Editing a nanobody against a bacterial MarR-type protein

Arginine, long and positively charged, is the signature residue of this site, recurring across its helices, strands and loops. The target is a bacterial HTH marR-type domain-containing protein, and the binder is a nanobody. Every structure and binding effect described here is computed rather than measured.

Target: MREVSNMLEAMELLRRRVHREMPIQHIVLLLTVAENPGITMPELVTRLDMPQGTVSRNVKILSSYVEWENGVARTRGRNLLRTLPDADNRHVLAVFLTGRGEALVQELGRTVGGSRSDGLAPKPVHRSDYAAGGLGLH

Starting nanobody: QVQLVETGGGLVQAGGSLRLSCATSGFEIPWFSMGWYRQAPGKERELVASILINGSTNYADSVKGRFTISRDNAKNTISLEMNSLKPDDTAVYYCNIDEDDYEDEDNWGQGTQVTVSS

Structure prediction before any mutation:
Amino acid sequence: MREVSNMLEAMELLRRRVHREMPIQHIVLLLTVAENPGITMPELVTRLDMPQGTVSRNVKILSSYVEWENGVARTRGRNLLRTLPDADNRHVLAVFLTGRGEALVQELGRTVGGSRSDGLAPKPVHRSDYAAGGLGLH
Amino acid sequence: QVQLVETGGGLVQAGGSLRLSCATSGFEIPWFSMGWYRQAPGKERELVASILINGSTNYADSVKGRFTISRDNAKNTISLEMNSLKPDDTAVYYCNIDEDDYEDEDNWGQGTQVTVSS
Repeated sequence: MREVSNMLEAMELLRRRVHREMPIQHIVLLLTVAENPGITMPELVTRLDMPQGTVSRNVKILSSYVEWENGVARTRGRNLLRTLPDADNRHVLAVFLTGRGEALVQELGRTVGGSRSDGLAPKPVHRSDYAAGGLGLH
Repeated sequence: QVQLVETGGGLVQAGGSLRLSCATSGFEIPWFSMGWYRQAPGKERELVASILINGSTNYADSVKGRFTISRDNAKNTISLEMNSLKPDDTAVYYCNIDEDDYEDEDNWGQGTQVTVSS
């Protein structure tokens, strides 16, 4: 069945580019950010029913961070996400894809056979201004 | 399956040079931090060079200035250029992913022997 083959190829792409044993919670978090650029860390907690500590750890692993090992600074993480203070509440972090994250998600979309045309790619203009019912907070 | 195949080792006189190569299947090298490791008899395997996702490189103090790690994305390979070789560089050399969340990965290759004679 073609749809199953496309999904298998997409999962294998993640295994080749991110991690052979990529947890489902990482996949879901990555795709949620892709559909809701600028979604905040507290919004991820609520949207995904994922504890705050787990959201923080997963965003860190999927982003870039500096780790000190034996006095040497090393840049770690998958470099798929990035964070910055939220435009509306500077006490929380908003989460975005990096260029690498965007490239990966675009390839996943092509592999699956494309996106829905009726709003699958939410507008990043205002998270609070979601069309037709407030879908996709930023 | 992930496979890692190291080549380019051999016997060389002190002061000489070698270039190691690593080919892999099952993952795309440009998307991972990669490392070269070595293991001398009776010693633990140690990281000697790494190339991170952002392209930056790191080296063990014992090889700085002599070794150069590089990545060829089109061929899905990494290489280790070794210059000014010393007898203390004698070891089996391995390539692998250099990521914290991959430490349990059990896909080490056979390695390639480097022997440096005085």

Numbering runs sequentially along each chain, not by an antibody scheme. Every edit is to the binder, and each candidate is built from the running best, initially the starting nanobody.

1. The edits are S to I at position 50 in CDR2 and D to G at position 100 in CDR3. S50 hydrogen-bonds to target R74, while D100 forms a salt bridge with target R76 but lies near negatively charged target E67. Would binding suffer? Prediction: yes, it would. I50 packs against R74, G100 only grazes R76, and binder D98 and D101 lose backbone hydrogen bonds. Giving up polar contacts probably outweighs the new packing, though either edit could be responsible.

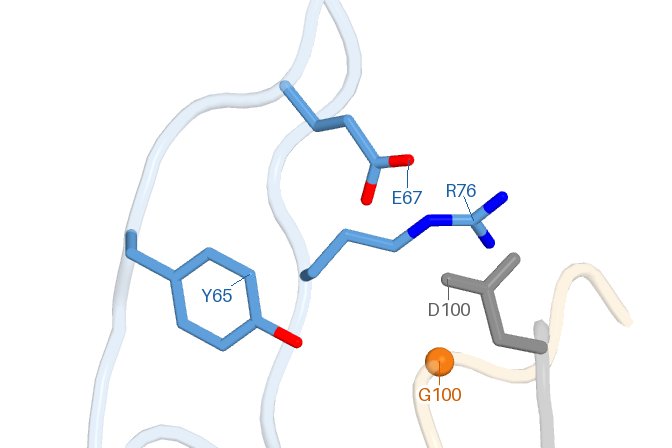
D to G at position 100 near target Y65, E67 and R76, with the old side chain gray, the new one orange and the target's residues blue. In every panel, a dashed line is a polar contact in that particular model; the text follows the consensus of the predictions, so the two can differ.

2. The edit is N to K at position 58, where the CDR2 asparagine brushes target V72, A73 and R74. I need a binder at least as good as the running best. Does this candidate clear that bar? Prediction: no, it falls far short. No reliable binding pose emerges, so there are no contacts to inspect. Repulsion between lysine and R74 is a plausible cause.

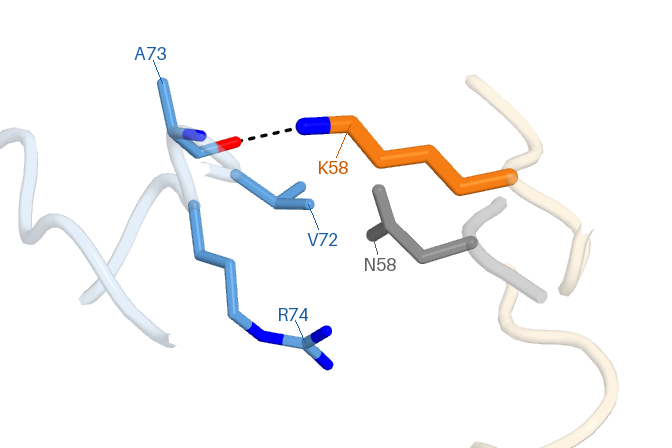
N to K at position 58, beside target V72, A73 and R74.

3. The edits are W to L at position 31 in CDR1 and D to E at position 100. W31 rests against target R17, R100 and L104, with a backbone hydrogen bond to target R78; D100 pairs with target R76. Would these be worth keeping? Prediction: no, binding declines sharply. The complex cannot be modelled with confidence. Leucine offers less surface than tryptophan and glutamate reaches farther than aspartate, but their effects cannot be separated.

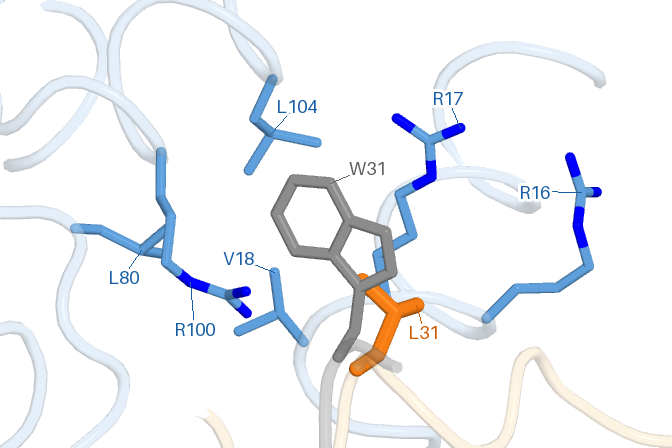
W to L at position 31, laid onto the earlier design's pose, among target R16, R17, V18, L80, R100 and L104.

4. The edits are G to W at position 26 in CDR1 and I to E at position 53 in CDR2. G26 skims target R16, and I53 lies against target R78 and R100. Is binding gained or reduced? Prediction: reduced. W26 still only skims R16, E53 keeps just the R100 contact, and binder S50 and D98 lose hydrogen bonds. Glutamate forms no salt bridge, so these arginines may prefer a nonpolar neighbour, although the paired edit leaves that uncertain.

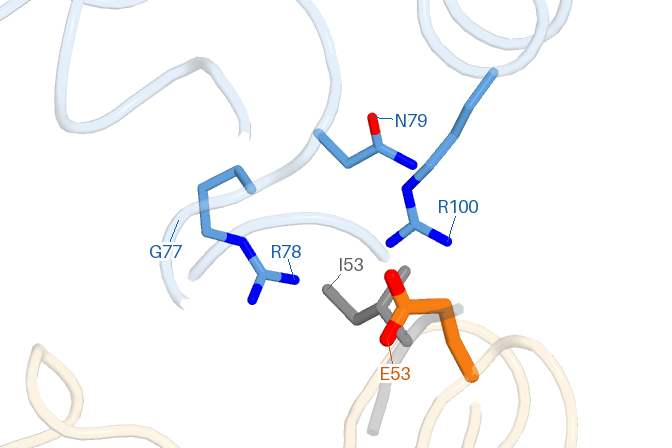
I to E at position 53, near target G77, R78, N79 and R100.

5. The edit is N to R at position 58, again at the light contact with target V72, A73 and R74. Is this candidate worse at binding than the running best? Prediction: yes, worse. R58 hydrogen-bonds to the backbone of A73, but binder S50 loses its bond to R74, and binder D104 nears the like charge of target E21. As with lysine, positive charge seems unwelcome beside R74.

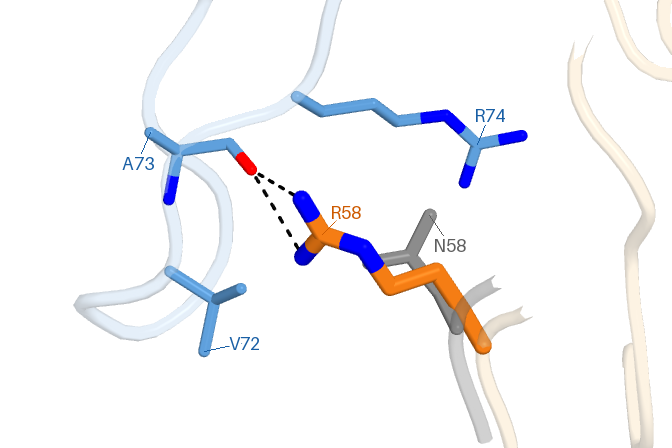
N to R at position 58, beside target V72, A73 and R74.

6. The edits are N to V at position 58 and E to D at position 103 in CDR3. N58 brushes target V72, A73 and R74, while E103 has no lasting target contact. Is this an upgrade for binding? Prediction: yes, it is. V58 lightly touches V72 and R74, D103 stays uninvolved, and binder D100 gains a hydrogen bond to target Y65. A small nonpolar residue may suit this strand, but neither edit can take sole credit. Both enter the running best.

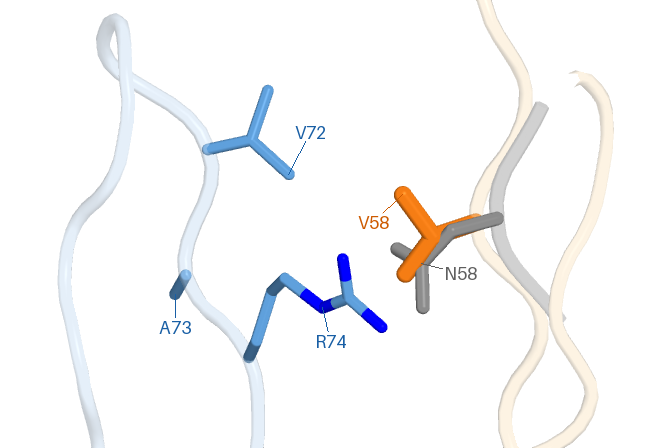
N to V at position 58, beside target V72, A73 and R74.

7. The edits are S to N at position 33 in CDR1 and V to N at position 58. S33 makes no consistent target contact, and V58 grazes target V72 and R74. Would binding suffer? Prediction: yes, severely. N33 hydrogen-bonds to the backbone of target T75, but N58 loses touch and the pose shifts. Binder W31 and F32 lose contacts with target R78, and binder S50 its bond to R74. One new bond apparently cannot repay that disruption.

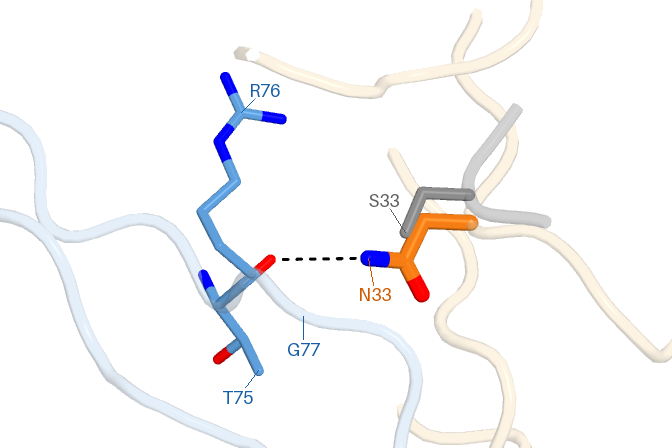
S to N at position 33, near target T75, R76 and G77.

8. The edits are P to D at position 30 in CDR1 and S to N at position 33. P30 makes a backbone hydrogen bond to target R100, while S33 has no regular partner. Does this candidate at least match the running best? Prediction: no, it falls short. D30 keeps the backbone bond and N33 bonds to target T75, but binder W31, S50 and D100 lose hydrogen bonds to target R100, R74 and Y65, respectively. Those losses may explain the decline.

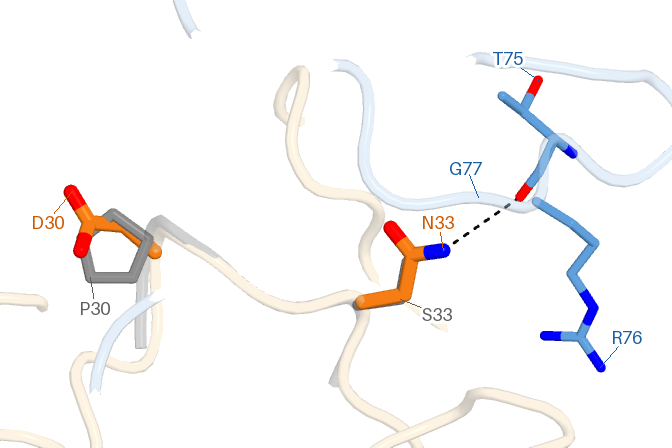
P to D at position 30 and S to N at position 33, with target T75, R76 and G77.

9. The edit is D to I at position 100, where aspartate hydrogen-bonds to target Y65 and sits near target E67. Would it be worth keeping? Prediction: no, binding declines steeply. I100 packs against target R76 and removes the like-charge pairing, but cannot bond to Y65. This spot appears to favor a short polar acid despite the nearby glutamate.

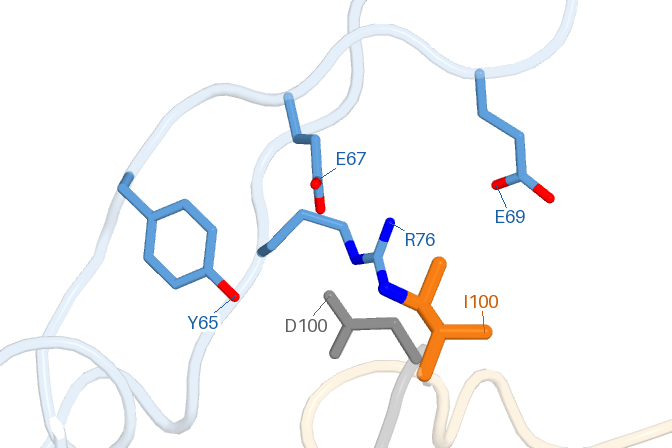
D to I at position 100, among target Y65, E67, E69 and R76.

10. The edit is L to A at position 52, where the CDR2 leucine presses on target R74 and T75. Is binding gained or reduced? Prediction: gained. A52 keeps the T75 contact, binder V58 settles against target V72 and R74, and binder E99 hydrogen-bonds to the backbone of target G77. Binder W31 and S50 lose hydrogen bonds, so such losses are not always decisive. Less bulk probably lets the neighbours fit more closely. A52 joins the running best.

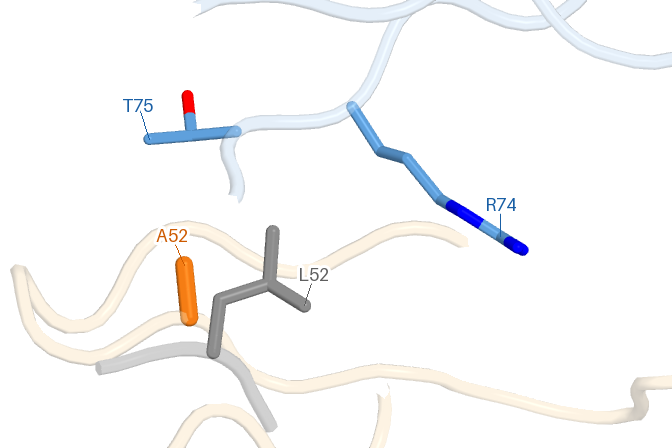
L to A at position 52, beside target R74 and T75.

11. The edit is V to N at position 58, where valine now packs against target V72 and R74. Is this candidate worse at binding? Prediction: yes, worse. N58 retains only R74, although binder I53 picks up target N79. This reversal isolates the valine's benefit, which likely comes from nonpolar contact with V72.

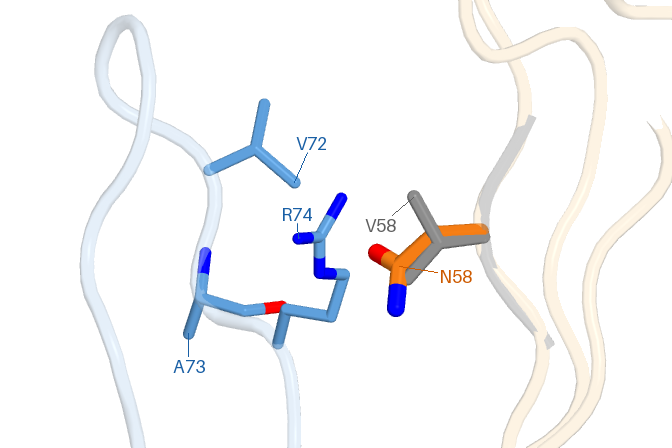
V to N at position 58, beside target V72, A73 and R74.

12. The edits are F to Y at position 32 in CDR1 and N to D at position 54 in CDR2. F32 nestles against target R16, R17 and V18, and N54 grazes target T75. Is this an upgrade for binding? Prediction: no, it's a downgrade. Y32 adds hydrogen bonds to the backbone of target R15 and R16 and reaches target R78, while D54 packs against T75. However, binder E99 loses its hold on target G77 and its packing against R78, which may outweigh those gains.

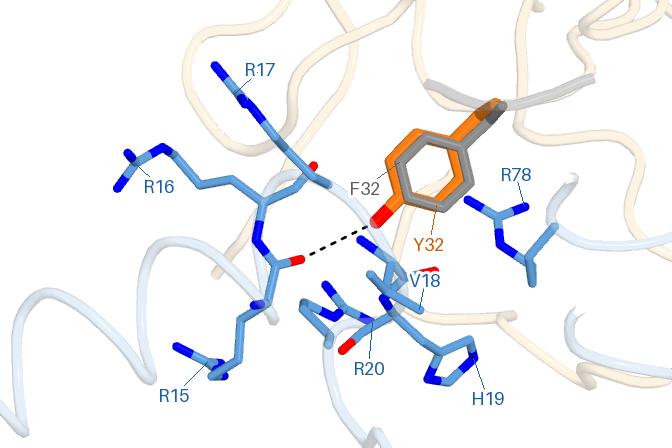
F to Y at position 32, with target R15, R16, R17, V18, H19, R20 and R78.

13. The edit is D to R at position 101 in CDR3. D101 forms a salt bridge with target R78, makes a backbone hydrogen bond to target H19, and touches H19 and target I61. Would binding suffer? Prediction: yes, greatly. R101 finds no stable contact, and binder E99 and D100 lose hydrogen bonds, though binder E105 pairs with target R20. Reversing the charge beside R78 probably unseats the loop.

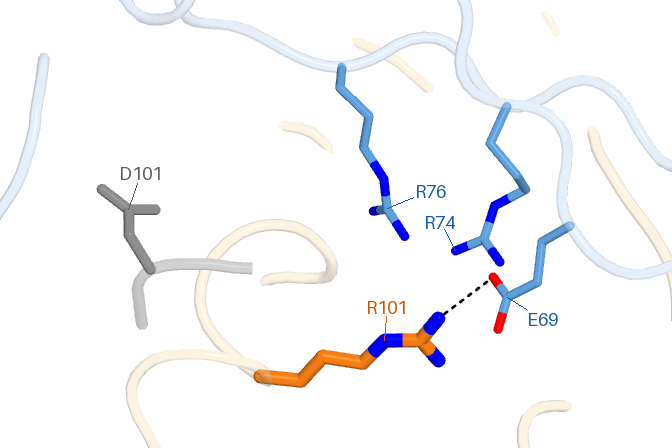
D to R at position 101, with the old binder laid onto the new pose, showing target E69, R74 and R76.

14. The edits are G to W at position 26 and P to D at position 30. G26 skims target R16, and the P30 backbone bonds to target R100. Does this candidate at least match the running best in binding? Prediction: yes, and it surpasses it. W26 brushes target R16 and R20, and D30 keeps the backbone bond. These small changes hardly explain the gain, though extra negative charge may help. Both edits enter the running best, despite each appearing earlier in a losing pair.

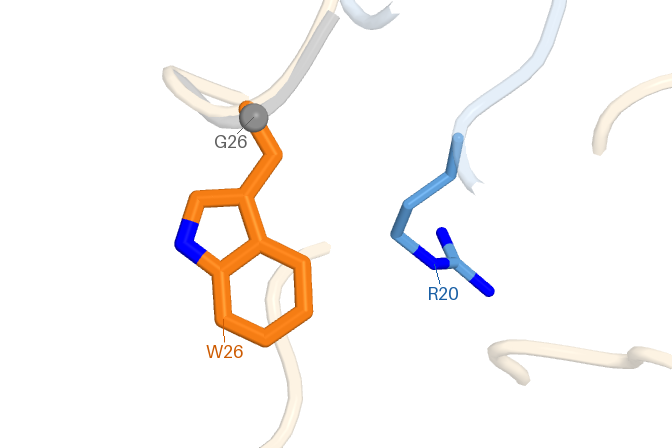
G to W at position 26, near target R20.

15. The edit is S to N at position 33, where serine now lightly touches target T75, R76 and G77. Would it be worth keeping? Prediction: not especially; binding barely changes. N33 hydrogen-bonds to the backbone of T75 and G77, while binder D101 rearranges its bond to target H19 and leaves target I61. Gains and losses seem to cancel, and the running best stands.

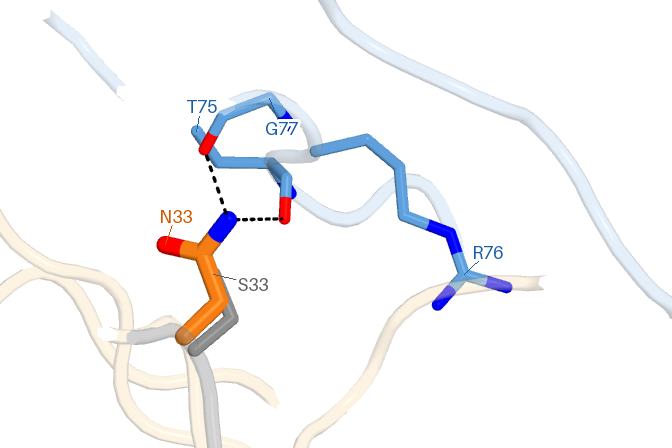
S to N at position 33, near target T75, R76 and G77.

The best design is candidate 14, predicted to bind far better than the start, with a confidently modelled interface. It carries W26, D30, A52, V58 and D103.

Final nanobody: QVQLVETGGGLVQAGGSLRLSCATSWFEIDWFSMGWYRQAPGKERELVASIAINGSTVYADSVKGRFTISRDNAKNTISLEMNSLKPDDTAVYYCNIDEDDYDDEDNWGQGTQVTVSS

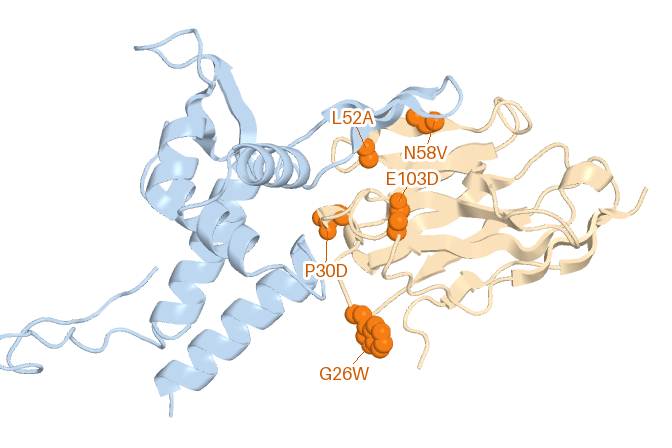
The whole final complex, with the target pale blue, the binder pale orange and side chains that differ from the start as orange spheres.

What does this target want? The predictions favor acids facing its arginines: binder E28 pairs with target R16 and R17, D98 with target R74 and R76, and E99 and D101 with target R78. Binder position 100 also does best as aspartate, although its final contacts do not show why.

They also favor nonpolar packing. Binder F27, W31 and F32 cover the patch around target R16 and R17, Y102 rests on target H19, and I53 meets target R78 and R100. Along the target strand from V72 to T75, small side chains do best: alanine at binder position 52 and valine at 58. Binder W26 and D30 are supported only as a pair.

The predictions argue against positive charge at binder positions 58 and 101, isoleucine at 100, and new hydrogen bonds that come at the expense of existing CDR3 contacts.